# Mutating a minibinder against a Nosema zinc finger protein

The binder, a 66-residue helical miniprotein, covered a surface formed by the N-terminal segment, central helices and C-terminal loop of its target, a C2H2-type zinc finger protein from Nosema (possibly one domain of it). Nothing was measured in a laboratory: every structure and outcome was computed.

Target sequence: MIFCLLCKKNLKNKNAWIAHENTDKHKENFSSSDLKTIFRINFISLIYKYNEFKDIVSIYKEFLQKYNLSFKMAGYKNLEEINLAENVAIRREGGIVYVKGFGNYFDEKREFKIEIKFNNLI

Starting design: SEEEAKERLKRIRQRLSKRLEAVLEGVSSEEVKERVRQVYKAAFLTAYIILQRELHPELYEEELQQ

Predicted starting complex, target first:
Amino acid sequence: MIFCLLCKKNLKNKNAWIAHENTDKHKENFSSSDLKTIFRINFISLIYKYNEFKDIVSIYKEFLQKYNLSFKMAGYKNLEEINLAENVAIRREGGIVYVKGFGNYFDEKREFKIEIKFNNLI
Amino acid sequence: SEEEAKERLKRIRQRLSKRLEAVLEGVSSEEVKERVRQVYKAAFLTAYIILQRELHPELYEEELQQ
Repeated sequence: MIFCLLCKKNLKNKNAWIAHENTDKHKENFSSSDLKTIFRINFISLIYKYNEFKDIVSIYKEFLQKYNLSFKMAGYKNLEEINLAENVAIRREGGIVYVKGFGNYFDEKREFKIEIKFNNLI
Repeated sequence: SEEEAKERLKRIRQRLSKRLEAVLEGVSSEEVKERVRQVYKAAFLTAYIILQRELHPELYEEELQQ
């Protein structure tokens, strides 16, 4: 027996779950664009955890361990396709991509600050 | 347990709704308000994913192998 916490619905088995995920009801609550947003916000938050340039692959491995959500599942072809530009400095050295958070978390051009601390939320 | 997961997600939704209301009071632009709502929806759905995977890890075994 499987319970969907989002739709509050009981499902008999994994096949019923897969069918449920593809329903309009479930997709209205959770779309593919939401998955990209979830990845991007949480990945940037993890970059900001370090106050120094870090190898993006190392950060991704930590992200994957914590969220169990790969960039491919989120709909990205590679890590560099993720739009980090406004809040993350990128430096390439010796074939390694290094990243560091700078400015306000979501956008240094923003006239407001949005900060969501997921660790305190969960 | 299912009951624990339901209660945690309910509390998270309540906290996020309260924070969202407070943030929106300081925003005049409807475009900015919509972006803020989308961020808070993503925060709630992040909690959903974490709790759903904890409750039913068998649904996500294939993702772990990749």

Each mutant was made from, and compared with, the running best, initially the starting design.

## L45F

Incorporating L45F was predicted to reduce affinity sharply. Binder Leu45, in helix 2, had packed against target Leu6, Phe30, Asp34 and Ile38. The mutant had no reliable pose, suggesting that this site could not accommodate a rigid aromatic ring.

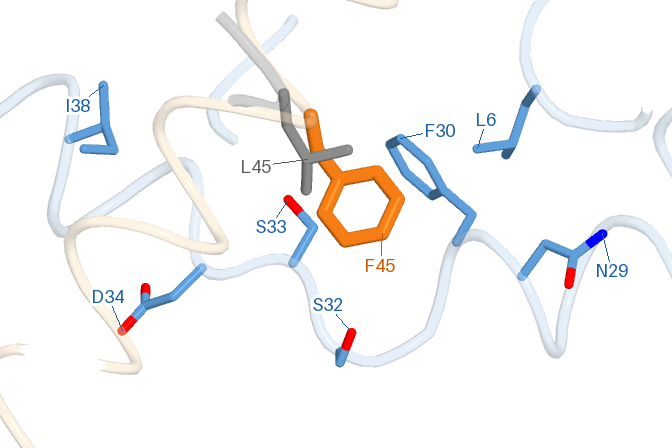
L45F near target Leu6, Phe30 and Ile38, with old side chains gray, new ones orange and target residues blue. Throughout, dashed lines are the polar contacts of just the one model drawn; a bond that most other predictions lack is treated as absent in the text.

## K41R, R53E, E58W and L59F

K41R, R53E, E58W and L59F together were flagged for a large predicted affinity loss, with no dependable complex. Binder Arg53 had hydrogen-bonded to the backbone of target Tyr67 and Asn68, where glutamate could not act as a donor. Binder Leu59 had rested on target Ile2, Lys14 and Trp17, perhaps with little spare room. No single cause was isolated.

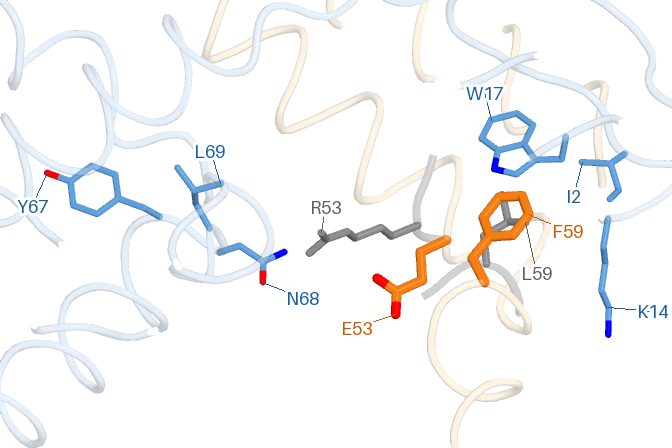
L59F and R53E near target Ile2, Trp17, Tyr67 and Asn68.

## L16S, R19Y, L45F and R53N

When L16S, R19Y, L45F and R53N were introduced, predicted binding declined steeply. The model could not place this mutant confidently. L45F alone had already had that effect, obscuring any cost of shortening binder Leu16, which had touched target Leu121.

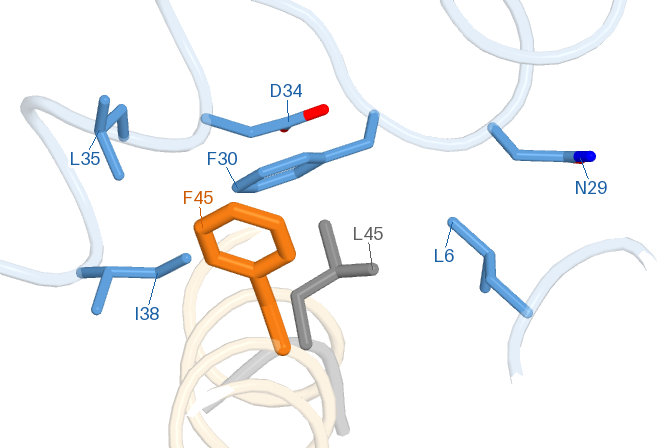
L45F overlaid on the earlier pose, near target Leu6, Phe30 and Ile38.

## E2A, I49K, L55F and E62R

The modelled grip of the E2A, I49K, L55F and E62R mutant loosened greatly, leaving its position uncertain. Binder Ile49 had packed against target Phe30 and Ile38, and Leu55 against target Leu5. Burying a lysine charge in hydrophobic surroundings was one plausible cause.

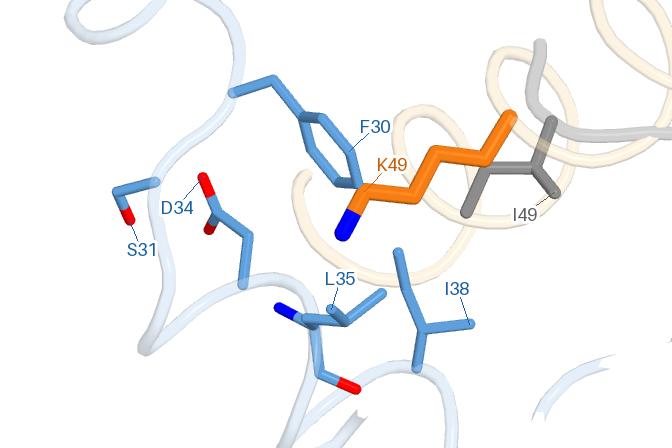
I49K overlaid on the earlier pose, near target Phe30 and Ile38.

## K41I

Incorporating K41I was predicted to lower affinity drastically, and no credible pose emerged. Binder Lys41 had formed a salt bridge with target Asp34. Isoleucine could not pair with that carboxylate, which suggested that the positive charge mattered.

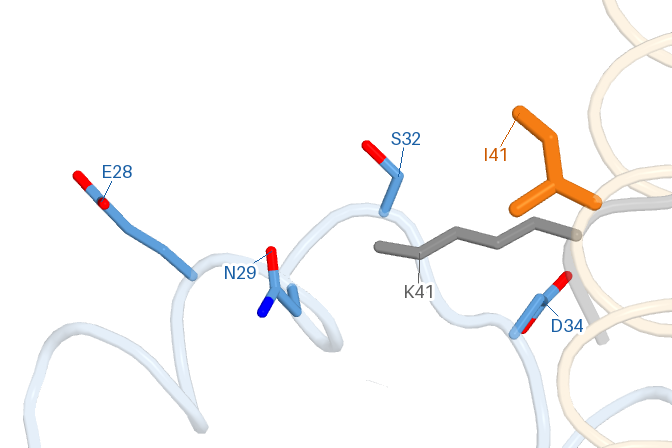
K41I near target Asn29 and Asp34.

## R15K, R35F, Y48L and E58Q

R15K, R35F, Y48L and E58Q were flagged for a predicted affinity loss. Binder Phe35 replaced a like-charge approach to target Arg110 with packing on Ile41, Arg110 and Ile114. However, the pose shifted: binder Leu48 lacked the tyrosine's contact with target Phe30, and binder Leu45 left target Leu6, Phe30 and Ile38. These central losses may have outweighed the new packing.

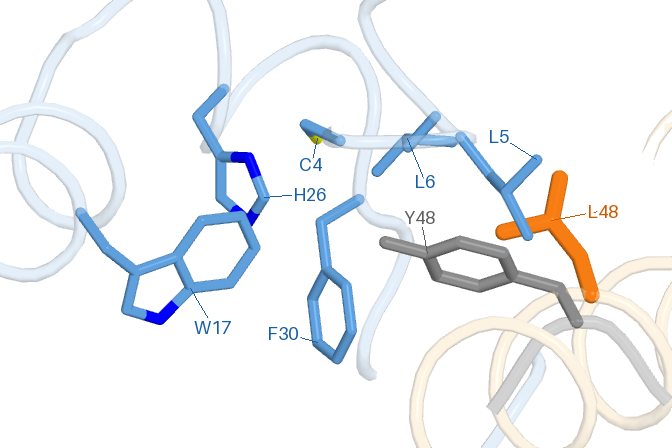
Y48L near target Leu5, Leu6 and Phe30.

## L16V, T46I, L51W and L59I

With L16V, T46I, L51W and L59I introduced, predicted binding fell far, and the complex was poorly defined. Binder Thr46 had hydrogen-bonded to target Asn42, which an isoleucine side chain could not do. Tryptophan may also have crowded the position where binder Leu51 had grazed target Leu5.

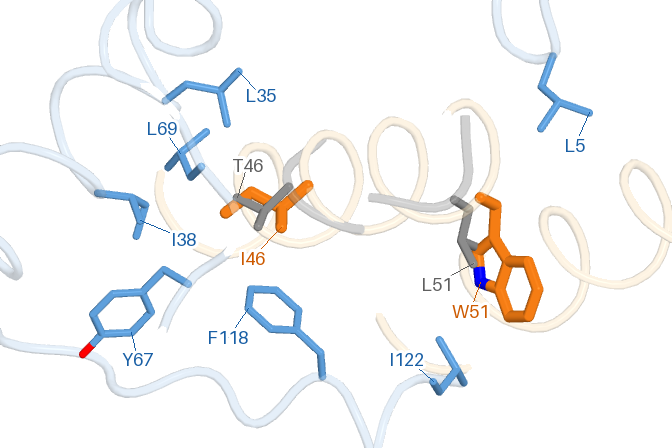
T46I and L51W near target Leu5, Tyr67 and Phe118.

## E2L, L45Y, R53P and L59F

The computed grip of the E2L, L45Y, R53P and L59F mutant weakened severely, with no trustworthy pose. Binder position 45 again carried a ring. Proline could not reproduce binder Arg53's hydrogen bonds to the target backbone and may have distorted helix 2.

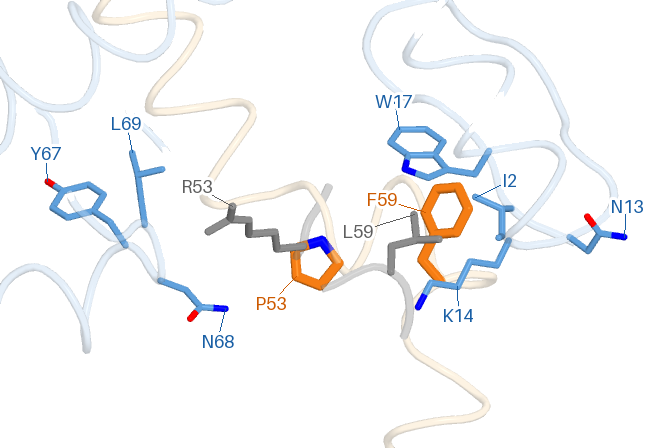
L59F and R53P overlaid on the earlier pose, near target Trp17, Tyr67 and Asn68.

## F44T

Incorporating F44T was expected to cut affinity heavily. Binder Phe44 had packed only on target Leu6, yet the mutant could not be placed reliably. That contact hardly explained so large an effect; the ring may also have supported the binder's fold.

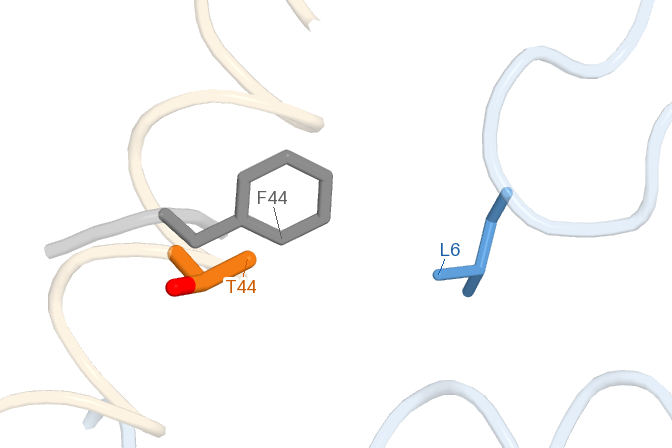
F44T beside target Leu6.

## Y40K, I49V, Q52M and E62W

Y40K, I49V, Q52M and E62W drew a flag for lower predicted affinity. Binder Gln52 had hydrogen-bonded to the backbone of target Phe3 and Leu5, whereas methionine only packed there. Binder Val49 traded target Ile38 for Met73, Lys40 made no steady contact, and Trp62 reached target Lys72. The binder's Thr46 also lost its bond to target Asn42. The new packing apparently did not repay the lost hydrogen bonds.

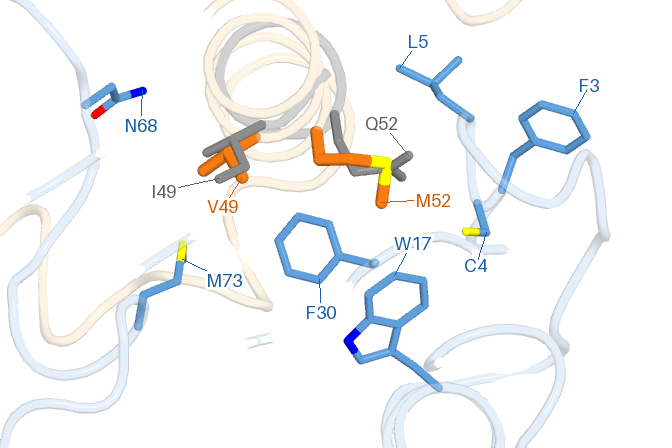
Q52M and I49V near target Phe3, Leu5, Phe30 and Met73.

## Y48W, L59F, Y60W and E62D

When Y48W, L59F, Y60W and E62D were introduced, predicted binding dropped sharply, without a settled pose. Binder Tyr48 had fitted against target Leu5, Leu6 and Phe30, and binder residues 59 and 60 lay near target Trp17. Enlarging all three may have overfilled the interface.

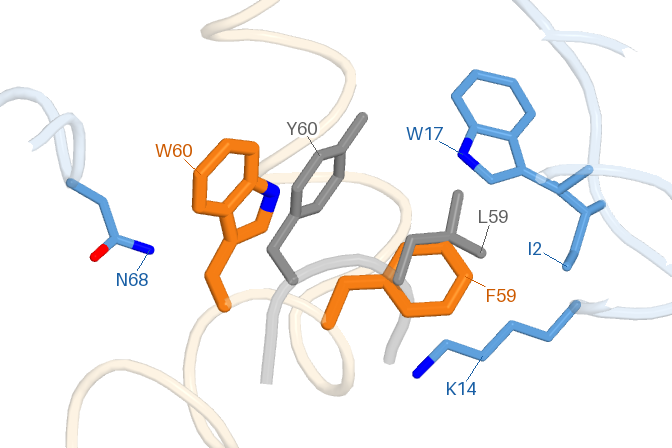
L59F and Y60W overlaid on the earlier pose, near target Ile2, Trp17 and Asn68.

## H56F

The modelled grip of the H56F mutant loosened greatly, and its placement was unreliable. Binder His56, in the loop after helix 2, had packed on target Ile2 and Phe3 and hydrogen-bonded to the Phe3 backbone. Phenylalanine's lack of a polar group may have contributed.

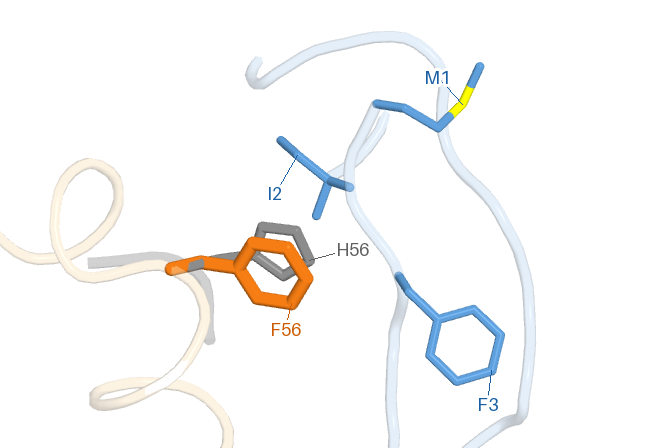
H56F overlaid on the earlier pose, near target Ile2 and Phe3.

## E2A

Incorporating E2A was predicted to boost affinity, and this mutant became the running best. Binder Ala2, in helix 1, packed on target Phe3 as glutamate had, while binder Arg53 lost its bond to the target Asn68 backbone. The contacts did not explain the gain, although removing a charge beside an aromatic ring may have helped.

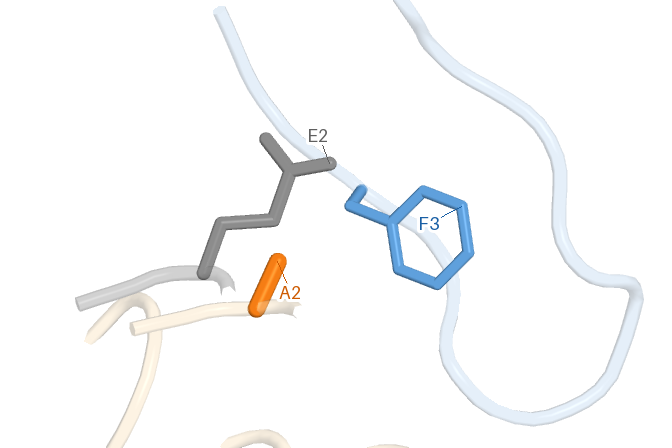
E2A beside target Phe3.

## K6L, R8K, T46Q and I49L

K6L, R8K, T46Q and I49L were flagged for a predicted affinity gain, and all were carried forward. Binder Leu6 packed on target Leu5 and Lys8, where lysine had touched Phe3. Binder Gln46 kept the hydrogen bond to target Asn42 and packed on Ile38 instead of Tyr67 and Phe118. Binder Leu49 retained target Phe30 but not Ile38, and binder Lys8 lacked arginine's bond to the target Ile122 backbone. A longer polar side chain at 46 may have helped, but was never tested alone.

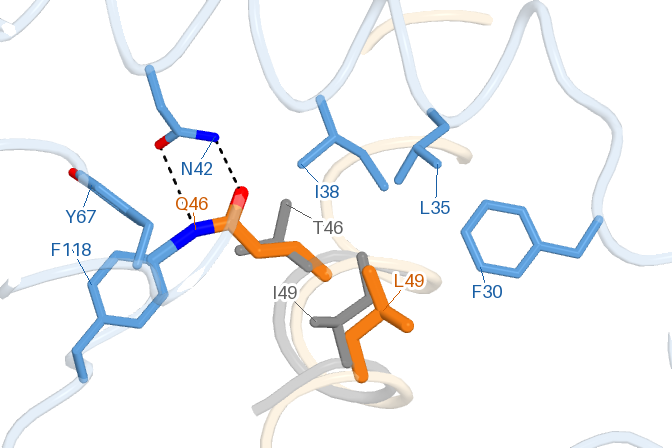
T46Q and I49L near target Phe30, Ile38 and Asn42.

## R19E, R35F, A43M and H56Y

When R19E, R35F, A43M and H56Y were introduced, predicted binding declined steeply. Binder Tyr56 preserved the histidine's contacts. Binder Arg35, however, had by now formed a salt bridge with target Glu108, which phenylalanine gave up for packing on Ile41, Lys109 and Ile114. The pose shifted, and binder Met43 lacked alanine's contact with target Ile114. The lost charge pair was one possible cause.

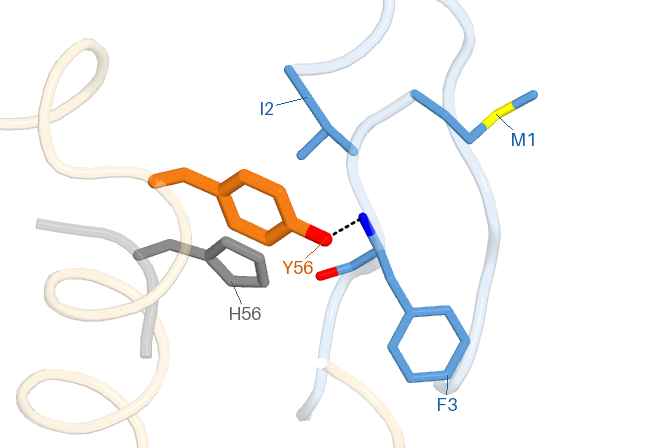
H56Y beside target Ile2 and Phe3.

## V23G, Q38S, K41R and A42G

The modelled grip of the V23G, Q38S, K41R and A42G mutant tightened, making it the running best. Binder Ser38 hydrogen-bonded to target Asp34 and Thr37, where glutamine had only brushed Thr37, and Arg41 preserved the salt bridge to target Asp34. Both glycines made little contact. The pose shifted, letting binder Arg15 and Arg19 bond to the backbone of target Leu121 and Glu115, respectively. Smaller side chains may have allowed this reseating, though no mutation could be credited individually.

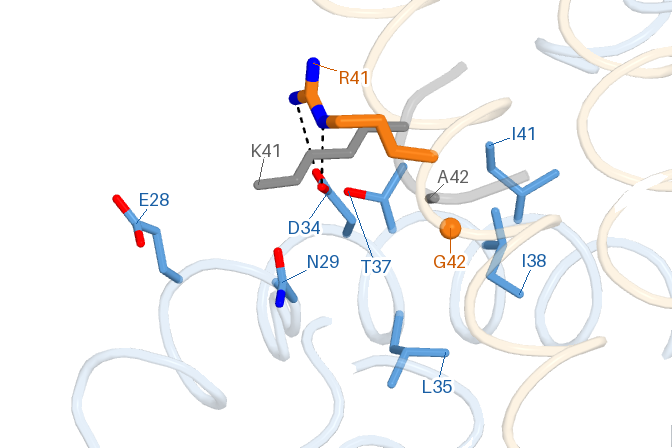
K41R and A42G near target Asp34, Thr37 and Ile38.

## R35Y

Incorporating R35Y was predicted to reduce affinity greatly, leaving no dependable pose. Binder Arg35 had packed on target Phe112 and paired with Glu108, despite lying near the like-charged Arg40. Tyrosine could not form that salt bridge, and its ring may have fitted poorly, consistent with both mutants containing R35F.

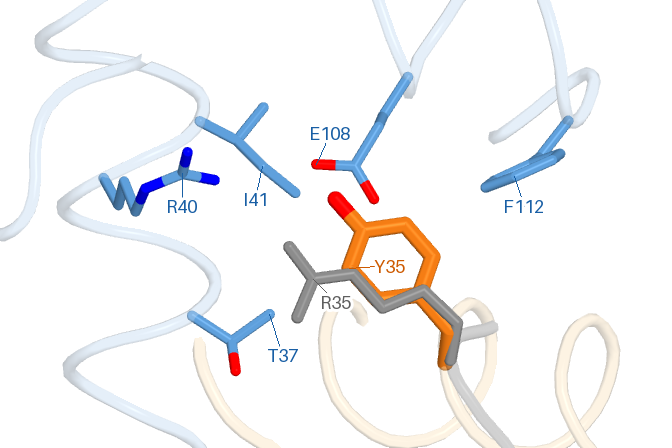
R35Y overlaid on the earlier pose, near target Arg40, Glu108 and Phe112.

## The final design

The best design combined E2A, K6L, R8K, V23G, Q38S, K41R, A42G, T46Q and I49L. Its predicted binding far exceeded that of the starting design, and its interface was modelled with confidence.

Final design: SAEEALEKLKRIRQRLSKRLEAGLEGVSSEEVKERVRSVYRGAFLQAYLILQRELHPELYEEELQQ

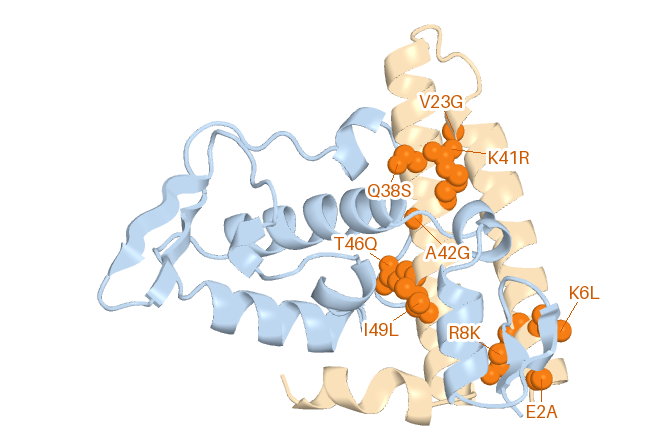
The final complex, with the target pale blue, the binder pale orange and side chains differing from the start as orange spheres.

## What the target wants from a binder

The predictions favored a hydrophobic center on binder helix 2, with Leu45, Tyr48 and Leu49 against target Phe30 and its neighbors, and Phe44 retained. Around it they favored positive charges at binder positions 35 and 41, facing target Glu108 and Asp34, and histidine at 56 against target Phe3. Alanine was preferred to glutamate at binder position 2. Evidence from combined mutations also supported hydrogen-bonding side chains: Ser38 toward target Asp34 and Thr37, Gln46 and Arg53 toward target Tyr67 and Asn68, and Gln52 toward the target's N-terminal backbone.

The predictions disfavored aromatic rings at binder positions 35 and 45, isoleucine at 41, threonine at 44 and phenylalanine at 56. Lysine at 49 and phenylalanine at 59 appeared only in poorly faring combinations, so the case against them was less certain.